Biochemist: The target is a CopG family transcriptional regulator from Moraxella, or possibly one domain of it.

Target sequence: MPNLTTAKSTKARTSIALDIEKKKAIEEIARQQNRTPHYVMLEMISKGIQEAQEEAQYQEYIKNRVMRAYNEMIENGSQGVSGAEAKEIVMHKVRERLANNK

The starting design is a 90-residue minibinder: MKIEDFKKLAESKGLEAEIVEDKEINRIFLFIKNPKTGTVFVVIPAGIDDNEWFDLILLRSDGTIAEYVTVTADTAEKVARELLSKIAKQ

Predicted starting complex, target first:
Amino acid sequence: MPNLTTAKSTKARTSIALDIEKKKAIEEIARQQNRTPHYVMLEMISKGIQEAQEEAQYQEYIKNRVMRAYNEMIENGSQGVSGAEAKEIVMHKVRERLANNK
Amino acid sequence: MKIEDFKKLAESKGLEAEIVEDKEINRIFLFIKNPKTGTVFVVIPAGIDDNEWFDLILLRSDGTIAEYVTVTADTAEKVARELLSKIAKQ
């Protein structure tokens, strides 16, 4: 895999001390893929950054979805179900979700 | 934030907040309710570490679930701070 930068970007150098087990694992992965340990490390860093960014975007999307659901359900002066009824509904749903182990 | 912190946050805004345990599934539920409007919001620790992941459930006035999500603790705090303020002002 080429690195994530283009010819127009600048590179910076950073030194990382790895424990021996992680270094050996990277070297074995590189051997299996017929690649350098350096290439494997850069690819792993790029994937880690991408996954972190995707997770942050997903969490923001979920927050906005919850707020939108709230805004859409707002009811002036209406009363909800009783507290006992709400507990039964929610606890049943959670038990149901856990039972549907995927 | 821990579940007790969410409870304190809700109470600071004048909302009813109750922790309920279901020992059969090893889950604790924080039920937050605006007693004036009946709006219910539920916070449930969902991870192996009770401080890492939370289920958030928003209940409509008719008893249907409007939203059911699992989020990180940071997201749960952001949602709770914004949502509970809106619920309290409703």

Where does it sit?

Structural biologist: On two helical stretches of the target, roughly E55 to I74 and G83 to L98, and the loop from S78 to S82 between them. The binder's sheet contacts both stretches, and its second helix lies along the first. Every structure here is a prediction, and each effect on binding is judged from those models rather than measured.

Biochemist: I'll call the best design so far the parent. What does F31G+L83M do to the start?

Structural biologist: It is expected to be a weaker binder. In the parent, F31 on strand 2 covers target K87 and V90, and L83 on helix 2 meets target M67 and Y70. Glycine removes the ring and may loosen the strand, but the variant cannot be placed reliably, so the replacements' effects stay entangled.

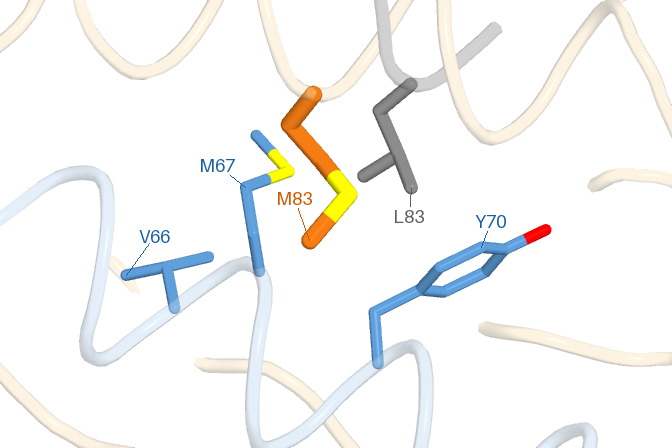
L83M beside target V66, M67 and Y70, with the old side chain in gray, the new one in orange and target residues in blue. These views use one predicted model apiece and draw its polar contacts as dashes; the description keeps to bonds found in a majority of the models.

Biochemist: And E24D, in a binder loop?

Structural biologist: This is predicted to stabilize the complex, and becomes the parent. The shorter acid keeps the salt bridge to target R95, though it no longer rests against that side chain. Elsewhere, binder K78 gains a salt bridge to target E60, and binder K78 and E82 settle against target K63, so the benefit may be indirect.

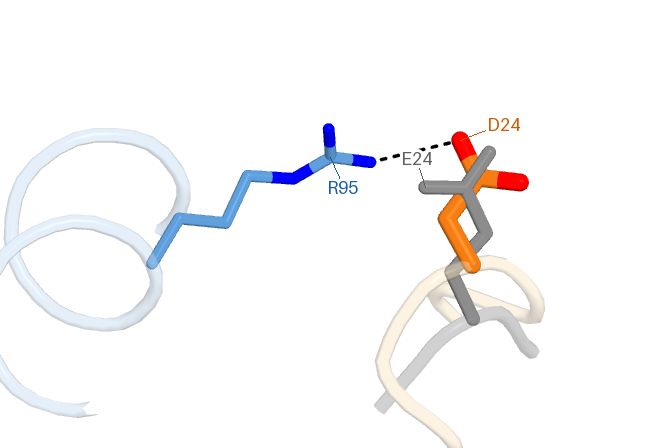
E24D with target R95.

Biochemist: What about K33R+Q90E?

Structural biologist: A stronger binder is expected, and both are kept. On strand 2, K33 only grazes the target, whereas the longer arginine hydrogen-bonds to the backbone of target V81. At the binder's C-terminus, E90 keeps glutamine's hydrogen bond to target Y70 and leans on that residue instead of I74. Either could account for the gain.

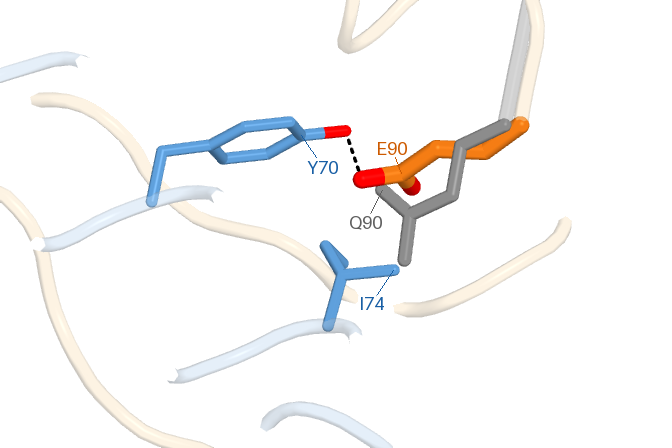
Q90E with target Y70 and I74.

Biochemist: How does E16N+Y68W+K78L fare?

Structural biologist: It is predicted to stabilize the complex, so all three carry forward. On strand 5, the parent's Y68 lies against target R97, while the broader tryptophan spans K93, V94 and R97. L78 gives up the salt bridge to target E60 and rests on Q59 and K63. Binder position 16 makes no lasting contact either way. Added nonpolar coverage plausibly helps, though no replacement is isolated.

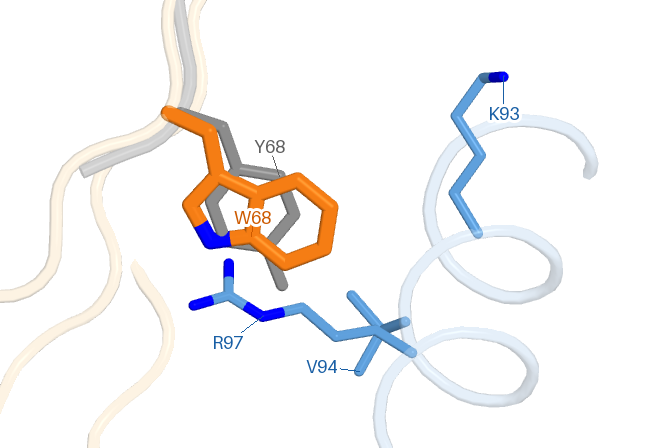
Y68W with target K93, V94 and R97.

Biochemist: Take R27M+T75E+E82V.

Structural biologist: That should be a much weaker binder, and the prediction finds no dependable placement. The parent's R27 touches target L98, T75 hydrogen-bonds to target Q59 beside I62, and E82 pairs with target K63. Valine cannot make that salt bridge, and glutamate may fit poorly in threonine's small space, but the causes can't be separated.

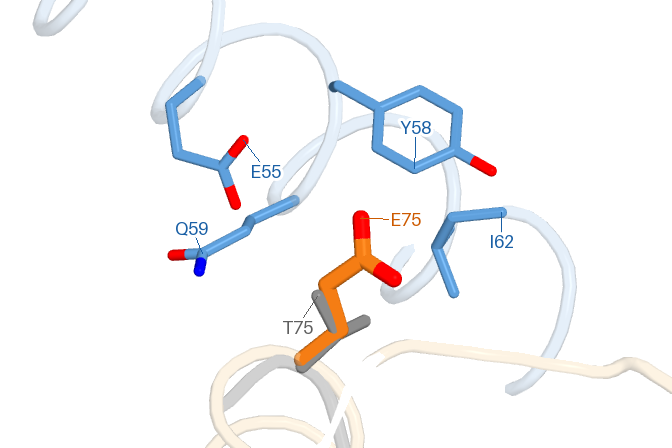
T75E with target E55, Y58, Q59 and I62.

Biochemist: What does F31Y do alone?

Structural biologist: It is predicted to destabilize the complex. Tyrosine hydrogen-bonds to the backbone of target K87 and stays against K87 and V90, but both it and binder V20 lose target M91. I infer that accommodating the hydroxyl costs more in nonpolar packing than the bond returns.

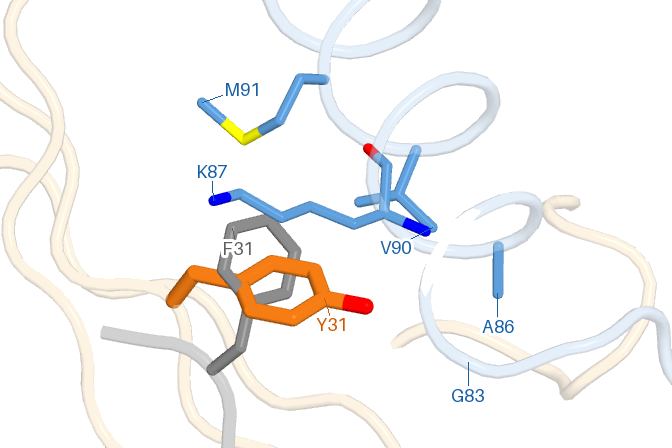
F31Y with target G83, A86, K87, V90 and M91.

Biochemist: And F29R+L58A?

Structural biologist: A large destabilization is predicted, with no trustworthy model of the complex. F29 on strand 2 normally covers target V90, M91 and V94, and L58 on strand 4 covers target A69, Y70 and M73. Putting a charge on one hydrophobic patch while stripping the other probably undermines the grip on both helices.

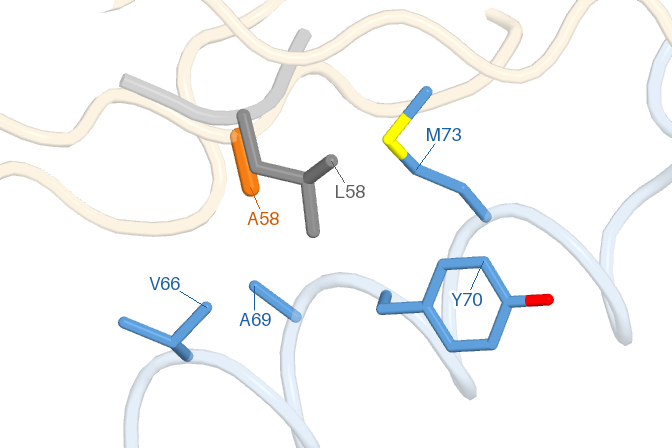
L58A with target V66, A69, Y70 and M73.

Biochemist: What happens with E18L+E82K?

Structural biologist: It is expected to be a far weaker binder. The salt bridges from E18 to target K87 and from E82 to target K63 both vanish, and the binder docks differently. L18 ends up by target M73, Q79 and G80, while K82 finds no consistent partner. The two acids may help set the orientation.

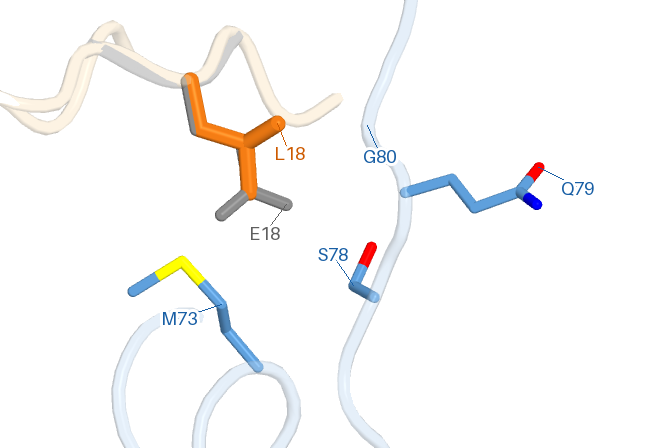
E18L with target M73, S78, Q79 and G80, the old binder laid onto the new pose.

Biochemist: How about T70I+E90N?

Structural biologist: The pair is predicted to destabilize the complex. Binder position 70, on strand 5, only skims target Y58 and R97 with either residue. N90 loses glutamate's hydrogen bond and close contact with target Y70. Asparagine may be too short, since glutamine and glutamate both reach.

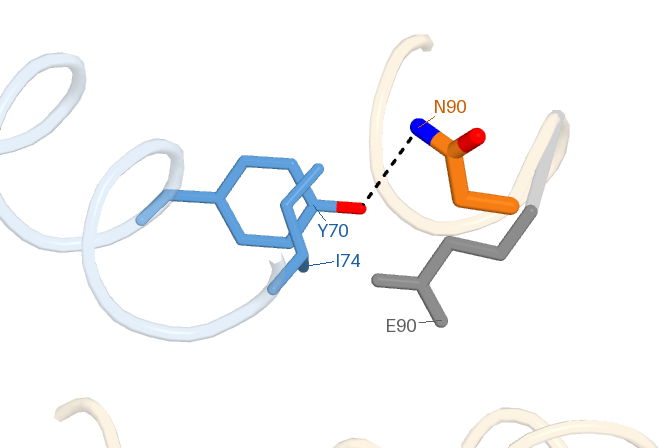
E90N with target Y70 and I74.

Biochemist: And F29V+V42L+L78Y?

Structural biologist: We would expect a weaker binder. V29 retains target M91 but loses V90 and V94, and binder V20 and F31 slip off M91. L42 on strand 3 still meets target V90, and Y78 keeps leucine's contacts while adding a hydrogen bond to target E60. The missing ring at 29 is a plausible cause, though not isolated.

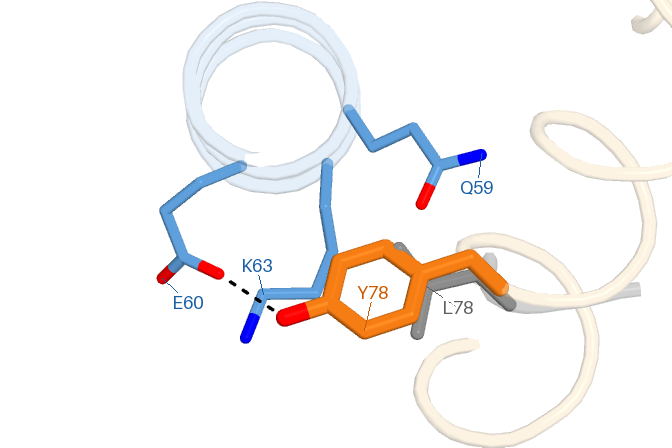
L78Y with target Q59, E60 and K63.

Biochemist: What about P45Q+L59I?

Structural biologist: This is expected to be a stronger binder, and it becomes the parent. Binder position 45, on strand 3, has no persistent target contact before or after. On strand 4, I59 trades target A86 and V90 for I89. Binder F31 picks up A86, and binder G38 gains backbone hydrogen bonds to target G80 and V81, although a few contacts lapse elsewhere. A snugger fit along the target loop may explain it.

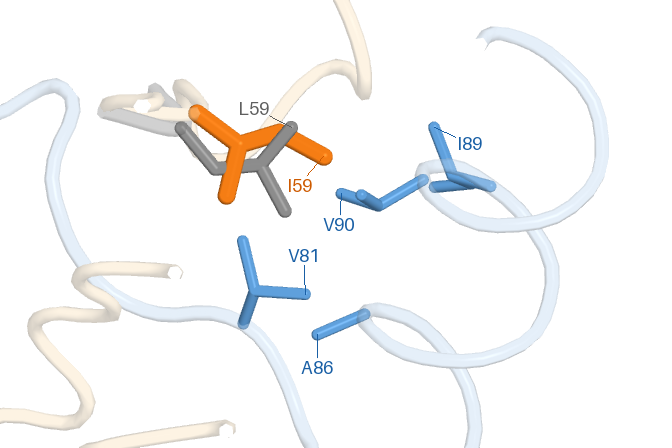
L59I with target V81, A86, I89 and V90.

Biochemist: How does F29M+E82Q compare?

Structural biologist: It is predicted to destabilize the complex. Of phenylalanine's partners, M29 keeps only target M91, which binder V20 and F31 lose. Q82 stays against target K63 and M67, but the salt bridge to K63 becomes a neutral hydrogen bond. Both changes could cost something.

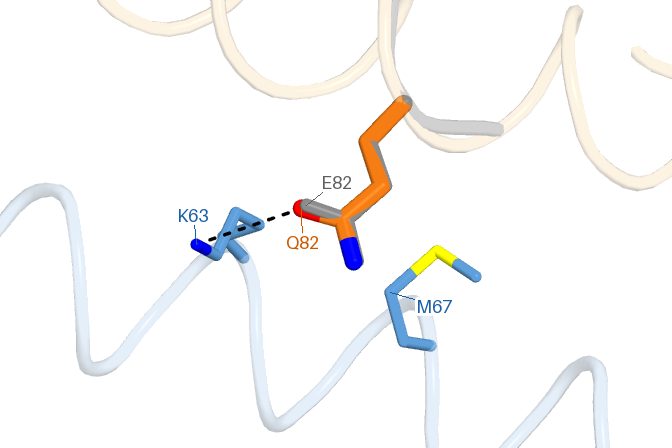
E82Q with target K63 and M67.

Biochemist: And F31A+G63D?

Structural biologist: A much weaker binder is expected. F31 spans target A86, K87, V90 and M91, whereas alanine merely brushes K87. D63, in a binder loop, comes against target I89, an awkward neighbor for a charge. The binder shifts, and its F29 loses target V90. The gap left by the ring probably matters, but the aspartate may too.

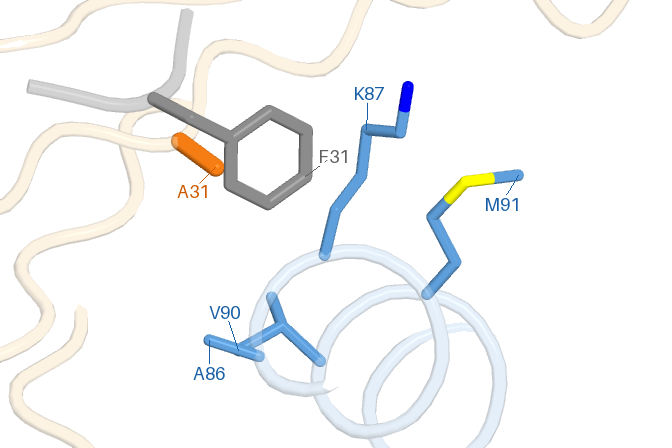
F31A with target A86, K87, V90 and M91.

Biochemist: What of L78V+K86Q, both on helix 2?

Structural biologist: Predicted stability is essentially unchanged, so the parent stays. The smaller V78 largely withdraws from target Q59. Q86 reproduces lysine's contacts with target M67 and Y70, including the backbone hydrogen bond. Neither leucine's reach nor lysine's charge appears essential.

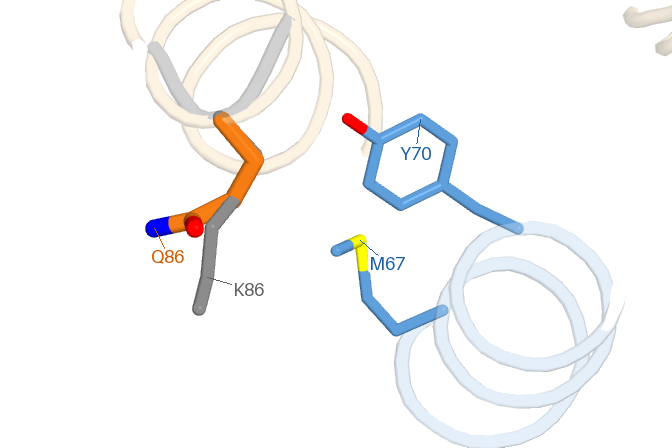
K86Q with target M67 and Y70.

Biochemist: And F29Y+D74V?

Structural biologist: It is expected to bind about as well as the parent, and isn't kept. Tyrosine covers target V90, M91 and V94 just as phenylalanine does, suggesting that the ring is what counts. Binder position 74, on helix 2, stays marginal to target Q59, although neighboring T75 loses its hydrogen bond to Q59.

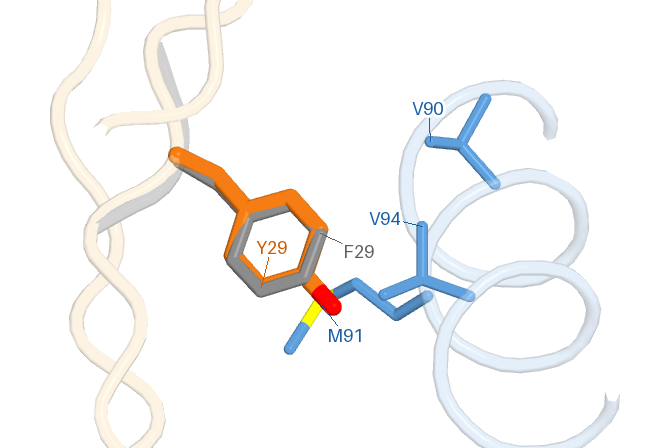
F29Y with target V90, M91 and V94.

Biochemist: What does F29L+I87V do?

Structural biologist: The prediction is a less stable complex. Like valine and methionine, L29 reaches target M91 but misses V90 and V94. V87 on helix 2 still touches target Y70. Binder G38 loses its backbone bonds to the target loop, though T37 gains one. Hydrophobicity alone seems insufficient at 29, with the caveat that I87V comes along.

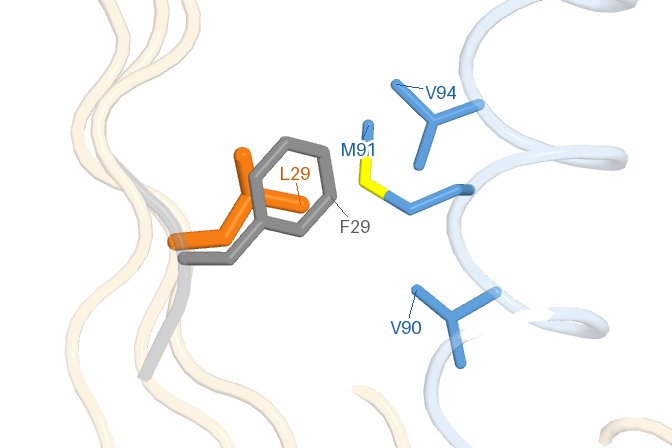
F29L with target V90, M91 and V94.

Biochemist: And D55P on its own?

Structural biologist: It is expected to be a weaker binder. D55 on strand 4 has only a glancing contact with target R97, and proline has no regular one. Further along, binder R60 and S61 let go of target S78. Proline lacks a backbone NH and may distort the strand, passing the disturbance to that loop.

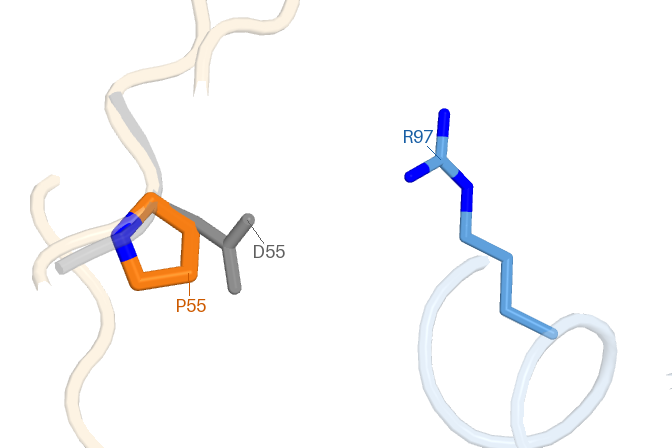
D55P with target R97.

Biochemist: How about F29W+E67Y?

Structural biologist: Together they are predicted to destabilize the complex. W29 retains target V90, M91 and V94, but binder V20 and D22 lose M91, perhaps displaced by the larger ring. On strand 5, Y67 keeps glutamate's packing against target R65, V66 and A69 but forfeits the salt bridge to R65. Either could be responsible.

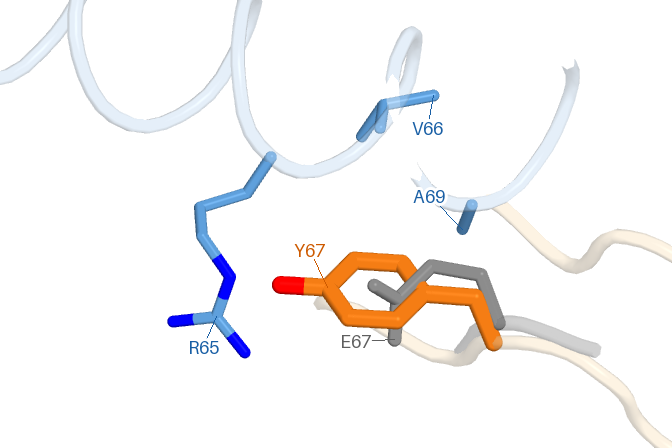
E67Y with target R65, V66 and A69.

Biochemist: And D55Y+R60L?

Structural biologist: A weaker binder is expected. Y55 exchanges a faint contact with target R97 for one with L98, and L60 in the loop moves from target S78 to M73. Binder V20 and F31 lose target M91, and binder G38 loses its backbone bond to target V81. The local contacts alone don't explain the outcome.

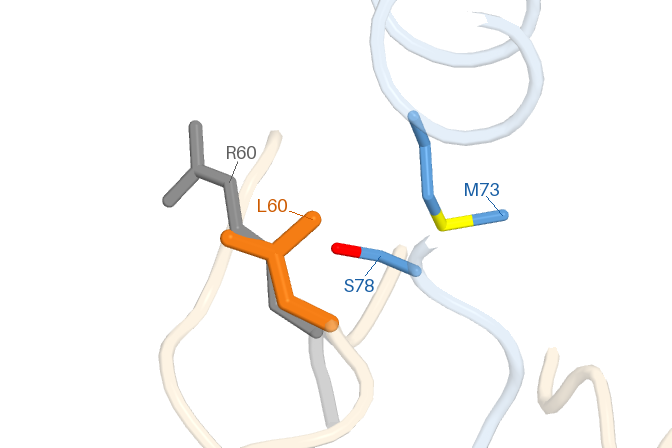
R60L with target M73 and S78.

Biochemist: Which design is best overall?

Structural biologist: The one carrying E16N+E24D+K33R+P45Q+L59I+Y68W+K78L+Q90E. It is expected to be a much stronger binder than the start, and its interface is modelled with confidence.

Final sequence: MKIEDFKKLAESKGLNAEIVEDKDINRIFLFIRNPKTGTVFVVIQAGIDDNEWFDLILIRSDGTIAEWVTVTADTAELVARELLSKIAKE

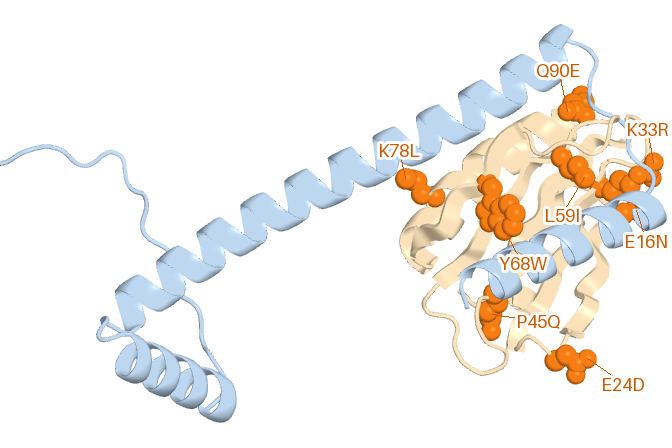
The whole final complex, with the target in pale blue, the binder in pale orange and side chains that differ from the start as orange spheres.

Biochemist: So what does this target want from a binder?

Structural biologist: The predictions favor aromatic cover for the target helix bearing V90, M91 and V94: phenylalanine at binder position 31, phenylalanine or tyrosine at 29, and tryptophan at 68 lying along target K93 and R97. On the other helix, the best model keeps binder L58, L83 and I87 around target Y70, with E90 long enough to hydrogen-bond to it.

Around that core, the models favor acids facing the target's basic residues: binder E18 to K87, D22 and D24 to R95, E67 to R65, and E82 to K63. The target's loop offers backbone hydrogen bonds, taken up by binder R33, G38 and S61.

They disfavor small residues or tyrosine at 31, non-aromatic residues at 29, proline at 55, and removing the acids at 18, 67 or 82. Most of these preferences come from combined replacements, so they are less certain than the predicted effects of E24D, F31Y and D55P.